Side-chain changes in an antibody Fv modelled against CTP pyrophosphohydrolase

Target, CTP pyrophosphohydrolase from Enterobacteriaceae: MLIHMLKKIDVVAAIIEKDGKILLAQRPAHADQAGMWEFAGGKVEAGESQPQALVRELQEELGITATPGVYVASHQREISGRIIHLYAWHVPGFSGELTAHYHSALVWCTPQAALDYTLAPADIPLLEAFMALRAARPADSC

Starting Fv, numbered sequentially along each chain: VH: QVQLQESGPGLVAPSQSLSITCTVSGFSLTGSEVNWVRQPPGKGLEWLGMIDQIGGTAYNSALKSRLSISKDNSKSQVFLKMNSLHTDDTARYYCARKAGLSGFYWGQGTTLTVSS VL: DIVLTQSPASLSASVGETVTITCRASGNIENMVAWYQQKQGKSPQLLVYYASRLEDGVPSRFSGSGSGTQYSLKINSLQPEDFGSYYCQHLFNLALTFGGGTKLEIK

Co-folded model of the target and the binder:
């Protein structure tokens, strides 16, 4: 019996940006880590690229048509006997009306202010990597 | 500078209700969550509950039926209410700001004695 | 709810000694650990957050370490002002809990 073999699951997360703010979505009362804040996203399905999965998940959860940007960071965690490989993508633009189809609340905040929310632990390194990318620039004043 | 100051009744009879006010300064209640913690004399710390940036609350499951947390953002005040007090609710009650990854920044605490 | 088991419950040490306090979680808390010092009659003060990050203004003789379910606070070269109680706390989810505390007394 091949039980307890660790499955690797690819998950995408969207750092959606508008006017210098990013979107946090609150996990609903019935979910794991209920009430904690996260970047919206979900599992990559068979035959999808990560950008394709991101666009599909954001349509399903938020009702928007997203424009995926650059890859930000990834990491993996062992959760409930599975390896979750989480990939964060910047989403610089979207169309449609933002609607919380899954999450209990949505907030826009600066990346710095997002650290003051009770983030799901897996999203913390993604936020910090995004902030590091925004802070990084060539020595343009030398 | 961040400051939190608790204010409460000091002494309350059993079966009555507790109301404690936390007045904050140096941060906005729309930007940070506030947590309540108590400490019985000579004992450890017990988390009671929290109110987040958008008014969402969570409570210690063992005490949930007796607790209510609310706030007034414009007055920079957070309120803890506890019904049906027992003598073992005697404790120092703290409010604390949770900021980012940093854990809690605590008020001075206020002592509640539940005694007839 | 995640249970934090803190040890030892009490500890006697001399000025200049190095001590280590441990905190074991009932499940993986992914470095979501804070450590507090509480002196008699005072409120707790943050020492370490995110398992190993030192709070501004805290002396460098304090350090945190660990991962998964096992975490530690180390105090090198104890000073007279370091005596008091120490608590670990997890921030892994909204049902926060504290360790039972460690009372550090001067020998």
């Amino acid at each position: 019996m091949l039980i307890h073999m660790l499955k690797k699951i690819d998950v995408v997360a969207a750092i959606i940006e508008k006017d210098g703010k990013i979107l946090l979505a609150q996990r609903p009362a019935h979910a794991d880590q209920a009430g904690m804040w996260e970047f919206a996203g979900g599992k990559v399905e068979a035959g999808e690229s990560q950008p394709q999965a991101l666009v599909r998940e954001l349509q399903e959860e938020l009702g928007i048509t997203a424009t995926p940007g650059v890859y930000v960071a990834s990491h993996q965690r062992e959760i409930s006997g599975r390896i979750i490989h989480l990939y964060a993508w910047h989403v610089p633009g979207f169309s449609g009306e933002l609607t919380a189809h899954y999450h209990s609340a949505l907030v826009w905040c600066t990346p710095q202010a997002a650290l003051d929310y009770t983030l799901a632990p897996a999203d913390i390194p993604l936020l910090e990597a995004f902030m590091a990318l925004r802070a990084a620039r060539p020595a343009d004043s030398c | 500078q961040v400051q939190l100051q608790e204010s409460g009744p000091g002494l309350v009879a059993p079966s009555q209700s507790l109301s404690i006010t936390c007045t904050v300064s140096g941060f906005s209640l729309t930007g940070s969550e506030v947590n309540w913690v108590r400490q019985p004399p000579g004992k450890g710390l017990e988390w009671l509950g929290m109110i987040d940036q958008i008014g969402g609350t969570a409570y210690n499951s063992a005490l949930k039926s007796r607790l209510s947390i609310s706030k007034d953002n414009s007055k920079s005040q957070v309120f803890l209410k506890m019904n049906s007090l027992h003598t073992d609710d005697t404790a120092r009650y703290y409010c604390a700001r949770k900021a980012g990854l940093s854990g809690f920044y605590w008020g001075q605490g206020t002592t509640l004695t539940v005694s007839s | 709810d995640i249970v934090l088991t803190q040890s030892p419950a009490s500890l006697s040490a001399s000025v200049g000694e190095t001590v280590t306090i441990t905190c074991r979680a009932s499940g993986n808390i992914e470095n979501m650990v804070a450590w507090y010092q509480q002196k008699q009659g005072k409120s707790p003060q943050l020492l370490v957050y995110y398992a190993s990050r030192l709070e501004d203004g805290v002396p460098s003789r304090f350090s945190g370490s660990g991962s998964g379910t096992q975490y530690s606070l180390k105090i090198n070269s104890l000073q007279p002002e370091d005596f008091g109680s120490y608590y670990c706390q997890h921030l892994f989810n909204l049902a926060l809990t504290f360790g039972g505390g460690t009372k550090l007394e001067i020998k």

All structures and binding effects were computed rather than measured.

1. The first mutant placed glycine at heavy Asp52 (CDR-H2), histidine at heavy Lys98 (CDR-H3) and glycine at light Phe92 (CDR-L3). Asp52 had grazed target Gln26 and Trp37, Lys98 had brushed target Asp116 through Thr118, and Phe92 had rested on target Pro121. Computed binding fell sharply, and the starting Fv remained the working design. No reliable pose emerged; losing the ring against Pro121 may have contributed.

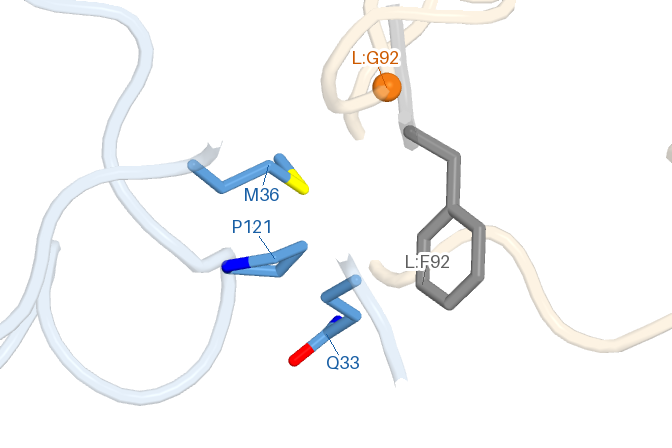
Glycine in place of light Phe92 near target Met36 and Pro121, with the old side chain gray, the new residue orange and the target blue. In every panel, a dashed line is a polar contact in that particular model; some don't hold up in repeat predictions, and the text doesn't count them.

2. Phenylalanine replaced heavy Ile54 (CDR-H2), which lay against target Trp37, and leucine replaced light Tyr50 (CDR-L2), which covered target Ile124. The pair was predicted to destabilize the complex severely and was dropped. The binding geometry was uncertain, but crowding near Trp37 or loss of the flat ring over Ile124 could have been responsible.

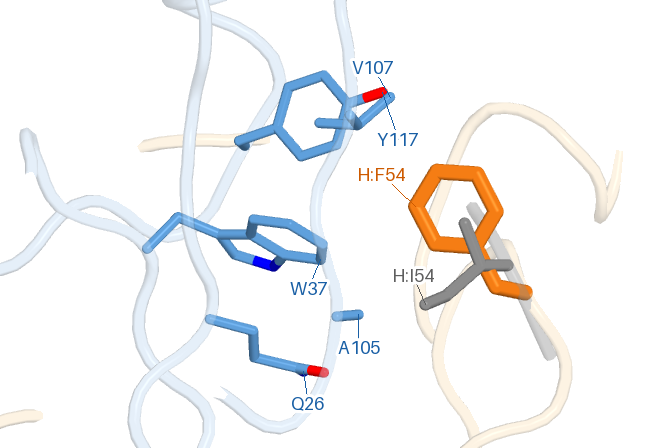
Phenylalanine in place of heavy Ile54, with target Gln26, Trp37 and Tyr117.

3. This mutant had phenylalanine in place of heavy Leu101 (CDR-H3), another partner of target Ile124, and glycine in place of light Glu30 (CDR-L1), which touched target Pro121 and formed a salt bridge with target Arg77. Computed binding dropped steeply, so neither was kept. The model found no dependable arrangement, plausibly because the charge pair was gone or the ring was too bulky.

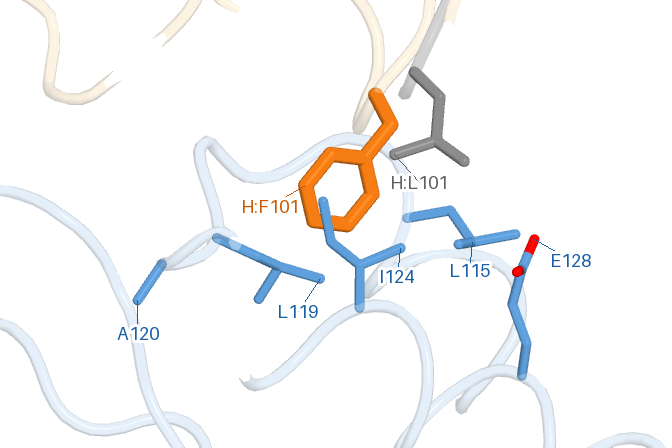
Phenylalanine in place of heavy Leu101, with target Leu115 and Ile124.

4. Tyrosine took the place of heavy Ser32 (CDR-H1), which scarcely reached target Asp116, and leucine that of light Met32 (CDR-L1), which contacted target Pro121 and Ile124. Computed binding went up, making this the working design. Tyr32 lay against Asp116 and hydrogen-bonded to it, while Leu32 retained methionine's contacts. Heavy Asp52 gained a hydrogen bond to target Gln26 and light Leu94 reached target Met36, although light Glu30 kept only its salt bridge. Tyrosine's longer reach may have helped, but its effect was not isolated.

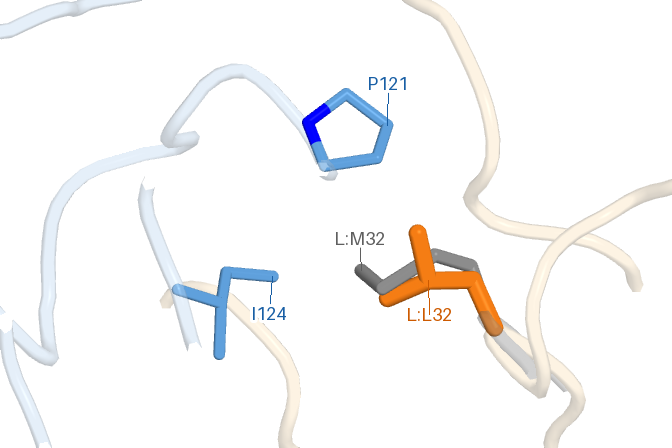
Leucine in place of light Met32, with target Pro121 and Ile124.

5. Threonine replaced heavy Gly56 (CDR-H2), which had no lasting target contact, and aspartate replaced light Glu30, the partner of target Arg77. These changes were predicted to stabilize the complex, and both were carried forward. Thr56 hydrogen-bonded to target Gln26, and the shorter Asp30 kept the salt bridge while settling against target Pro121. Those gains apparently outweighed a lost hydrogen bond between heavy Lys98 and target Thr118.

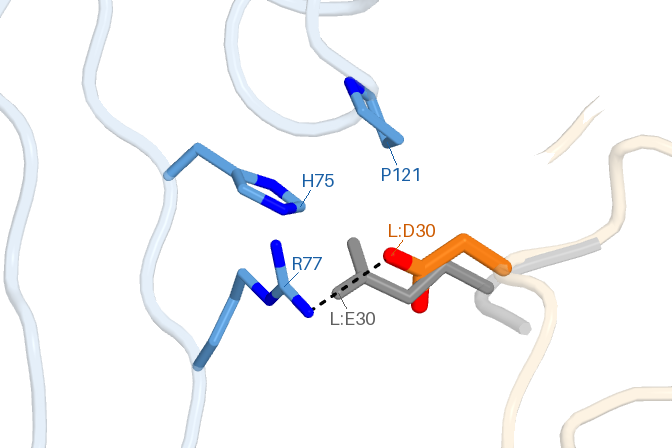
Aspartate in place of light Glu30, with target Arg77 and Pro121.

6. Arginine was put in place of heavy Tyr32, which packed against and hydrogen-bonded to target Asp116, and glutamine in place of light Arg53 (CDR-L2), which paired with target Glu128. Computed binding went far down, leaving mutant 5 as the working design. No pose was convincing. Since arginine could in principle complement Asp116, removal of the Glu128 salt bridge seemed the likelier cause.

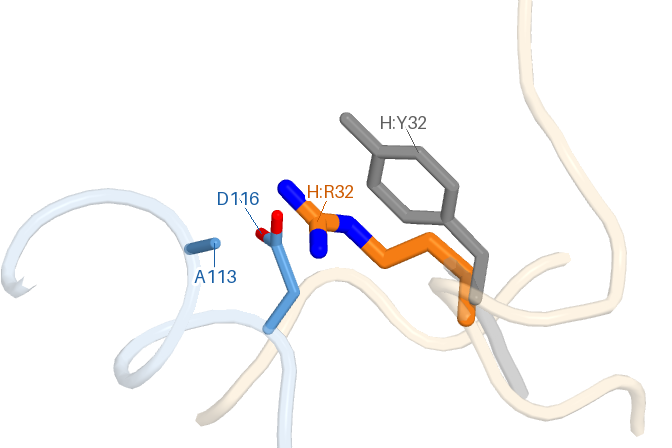
Arginine in place of heavy Tyr32, with target Ala113 and Asp116.

7. The heavy chain received valine in place of Ile54, tyrosine in place of Thr56 and lysine in place of Gly100 (CDR-H3). The old residues had respectively contacted target Trp37, hydrogen-bonded to target Gln26 and made a backbone hydrogen bond to target Asp116. Computed binding rose, and this became the working design. Val54 still met Trp37, Tyr56 spread over target Gln26 and Gly35, and Lys100 leaned on target Leu115. Heavy Leu101 also formed a backbone-to-backbone hydrogen bond with Leu115. Broader packing probably repaid the hydrogen bonds given up.

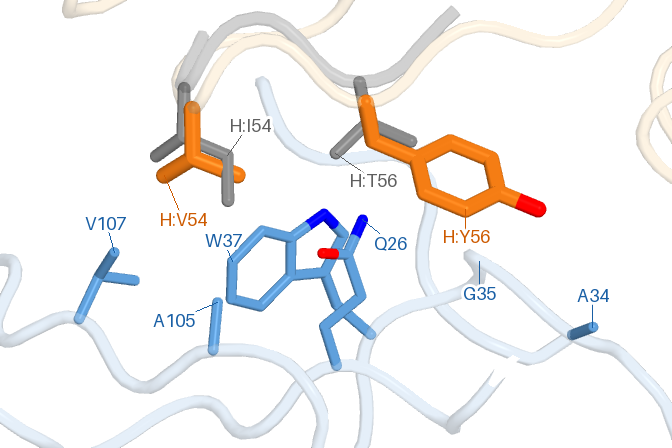
Valine and tyrosine in place of heavy Ile54 and Thr56, with target Gln26, Gly35 and Trp37.

8. Arginine replaced heavy Gln53 (CDR-H2), which touched target Tyr117 and hydrogen-bonded to the backbone of target Asp116, and asparagine replaced light Arg53, the partner of target Glu128. A large destabilization was predicted, and the pair was discarded. The new heavy arginine preserved glutamine's contacts, but light Asn53 made no stable contact, and heavy Asp52 lost a hydrogen bond to target Trp37. As in mutant 6, the missing salt bridge was a likely cause.

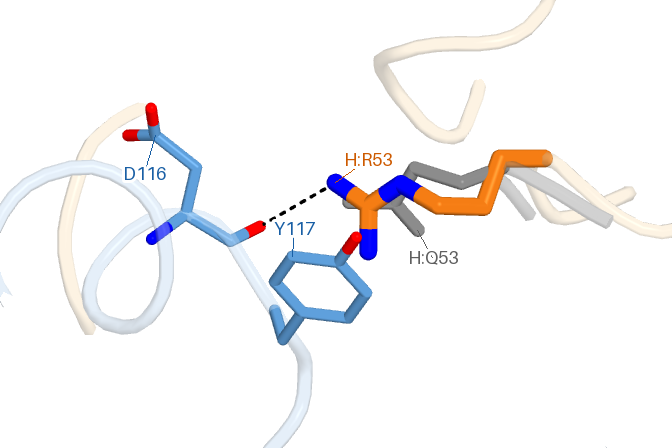
Arginine in place of heavy Gln53, with target Asp116 and Tyr117.

9. Glycine stood in for heavy Asp52, by now hydrogen-bonded to target Gln26 and Trp37, and histidine for light Tyr50, which covered target Ile124. Computed binding went down, and neither change was retained. Gly52 lost touch with the target, and the smaller, more polar His50 only skimmed Ile124. Heavy Lys100 gained a backbone hydrogen bond to target Asp116, while heavy Leu101 lost its own to target Leu115. Both weakened sites probably contributed.

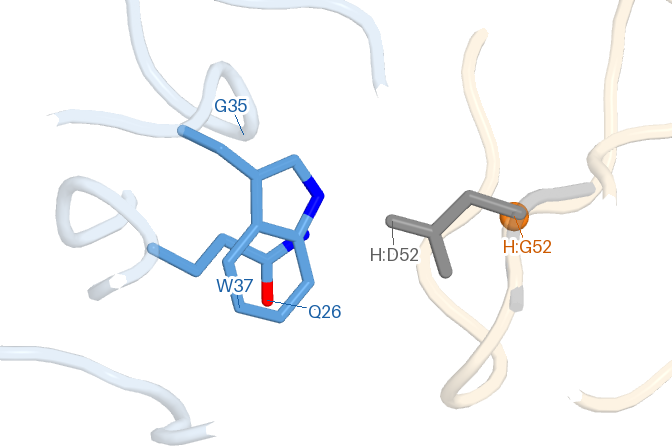
Glycine in place of heavy Asp52, with target Gln26, Gly35 and Trp37.

10. Isoleucine replaced heavy Leu101, which packed against target Leu115 and Ile124 and bonded to the Leu115 backbone, and phenylalanine replaced light Tyr50, also on Ile124. Computed binding was essentially unchanged, so mutant 7 stayed the working design. These contacts all survived, suggesting that the tyrosine's ring mattered more than its hydroxyl.

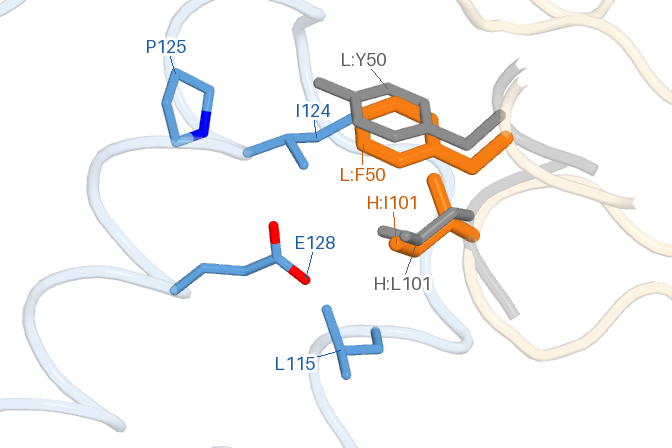
Isoleucine and phenylalanine in place of heavy Leu101 and light Tyr50, with target Leu115 and Ile124.

11. The light chain received arginine in place of Leu32, which contacted target Pro121 and Ile124, and lysine in place of Tyr50, also against Ile124. The mutant was predicted to destabilize the complex greatly and was set aside. It yielded no trustworthy pose, probably because burying charges against this nonpolar helix surface was costly.

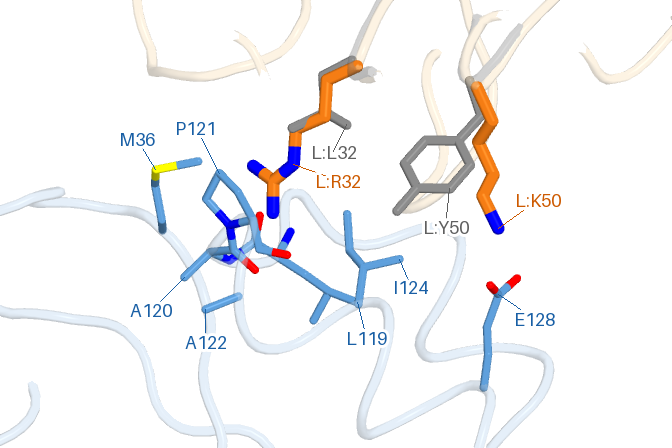
Arginine and lysine in place of light Leu32 and Tyr50, with target Pro121 and Ile124.

12. Lysine replaced heavy Tyr32, which rested on target Asp116, and tyrosine replaced light Phe92, which rested on target Pro121. Computed binding held about level, and the working design stood. Both contacts persisted, Lys32 added a salt bridge with Asp116, and Tyr92 hydrogen-bonded to target Arg77. The contacts did not explain the absence of a gain.

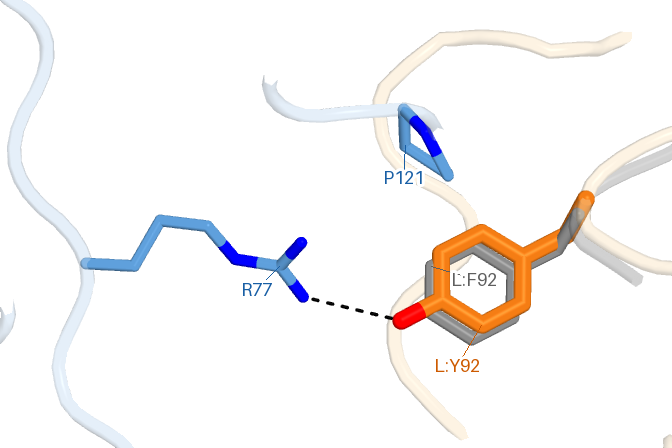
Tyrosine in place of light Phe92, with target Arg77 and Pro121.

13. Heavy Val54, against target Trp37, reverted to isoleucine, and glutamate replaced light Tyr50, against target Ile124. Isoleucine also replaced light Leu94 (CDR-L3), which touched target Gly35, Met36 and Thr118. Computed binding declined steeply, and none was adopted. The pose was unresolved. Earlier working designs had accommodated Ile54, so suspicion fell on the acid beside Ile124, though Ile94 could not be excluded.

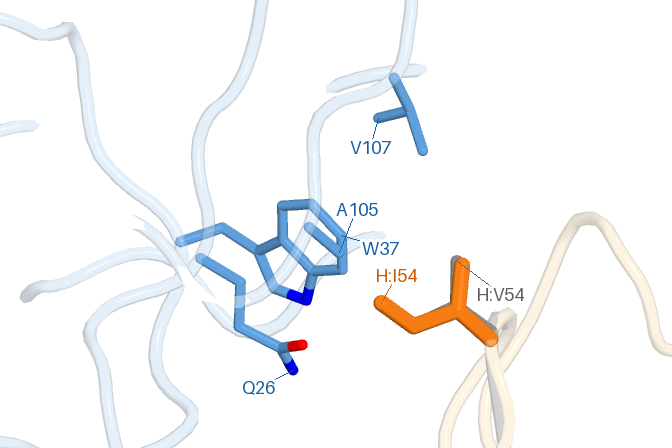
Isoleucine in place of heavy Val54, with target Gln26 and Trp37.

14. Serine replaced both heavy Asp52, bonded to target Gln26 and Trp37, and light Phe92, on target Pro121. Lysine replaced light Asp30, which touched Pro121 and paired with target Arg77. The prediction was a strongly destabilized complex, and the mutant was abandoned. No credible pose remained; Lys30 would be expected to repel Arg77, and the serines were probably too small to preserve the old contacts.

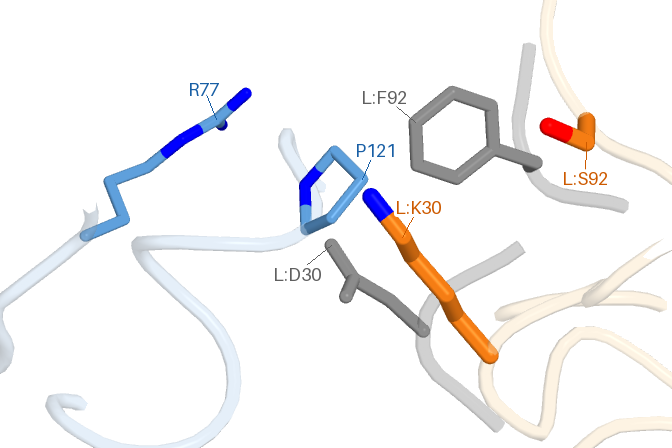
Lysine and serine in place of light Asp30 and Phe92, with target Arg77 and Pro121.

15. The heavy chain took leucine in place of Gln53, glutamine in place of Val54 and isoleucine in place of Leu101. The old residues had engaged target Asp116 and Tyr117, target Trp37, and target Leu115 and Ile124, respectively. Computed binding decreased, and the working design was kept. Packing persisted, but hydrogen bonds to the Asp116 and Leu115 backbones disappeared, while heavy Lys98 gained one to the Tyr117 backbone. Because mutant 10 had tolerated Ile101, the CDR-H2 changes were likelier causes, particularly leucine's inability to hydrogen-bond through its side chain.

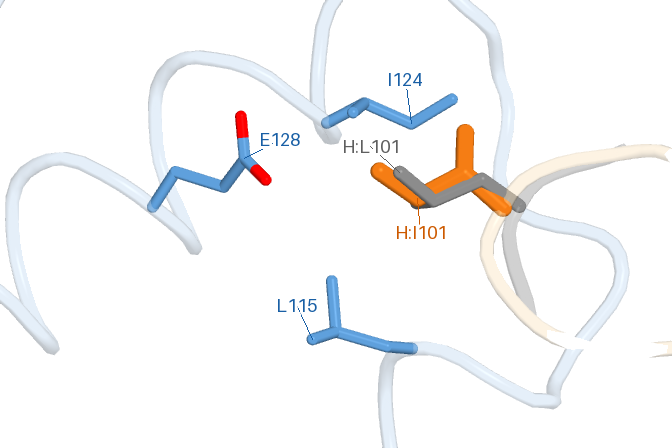
Isoleucine in place of heavy Leu101, with target Leu115 and Ile124.

16. Tryptophan replaced both heavy Tyr32, on target Asp116, and heavy Tyr56, on target Gln26 and Gly35. Proline replaced heavy Leu101, which contacted target Ile124 and bonded to the backbone of target Leu115. The combination was predicted to destabilize the complex and was not kept. Trp32 hydrogen-bonded to Asp116 and Trp56 additionally reached target Ala29 and Ala34, but Pro101 touched only Ile124. Proline, lacking a backbone NH, plausibly cost more at Leu115 than the larger rings gained.

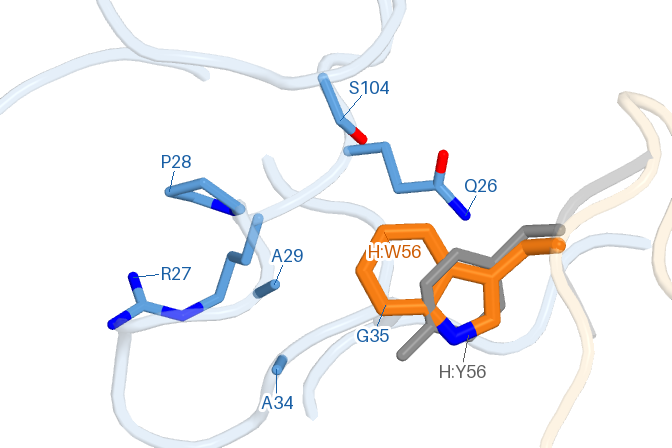
Tryptophan in place of heavy Tyr56, with target Gln26, Ala29, Ala34 and Gly35.

Mutant 7 was the best design overall, with a confidently modelled interface and computed binding far above the start. It carried heavy Tyr32, Val54, Tyr56 and Lys100, and light Asp30 and Leu32.

Final sequence: VH: QVQLQESGPGLVAPSQSLSITCTVSGFSLTGYEVNWVRQPPGKGLEWLGMIDQVGYTAYNSALKSRLSISKDNSKSQVFLKMNSLHTDDTARYYCARKAKLSGFYWGQGTTLTVSS VL: DIVLTQSPASLSASVGETVTITCRASGNIDNLVAWYQQKQGKSPQLLVYYASRLEDGVPSRFSGSGSGTQYSLKINSLQPEDFGSYYCQHLFNLALTFGGGTKLEIK

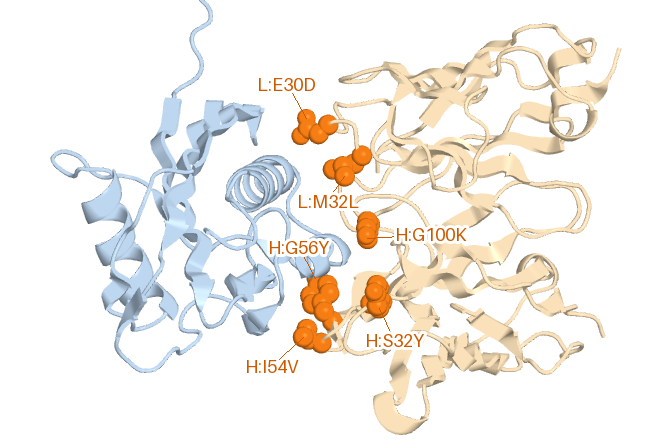
The final complex, with the target pale blue, the binder pale orange and side chains differing from the start as orange spheres.

Although changes were always tested in combination, the predictions favored a nonpolar cover for target Leu115, Pro121 and Ile124: leucine or isoleucine at heavy 101, leucine at light 32, and phenylalanine or tyrosine at light 50 and 92. Flanking it, they favored an acid at light 30 for target Arg77 and arginine at light 53 for target Glu128. Around target Gln26, Gly35 and Trp37, they favored hydrogen-bonding Asp52, compact Val54 and aromatic Tyr56 on the heavy chain. Target Asp116 through Thr118 were served by heavy Tyr32, Gln53 and Glu33, the last an unvaried hydrogen-bond partner of Thr118. The predictions argued against charges over Pro121 and Ile124 at light 32 or 50, breaking either flanking salt bridge, shrinking heavy 52 or light 92, and proline at heavy 101.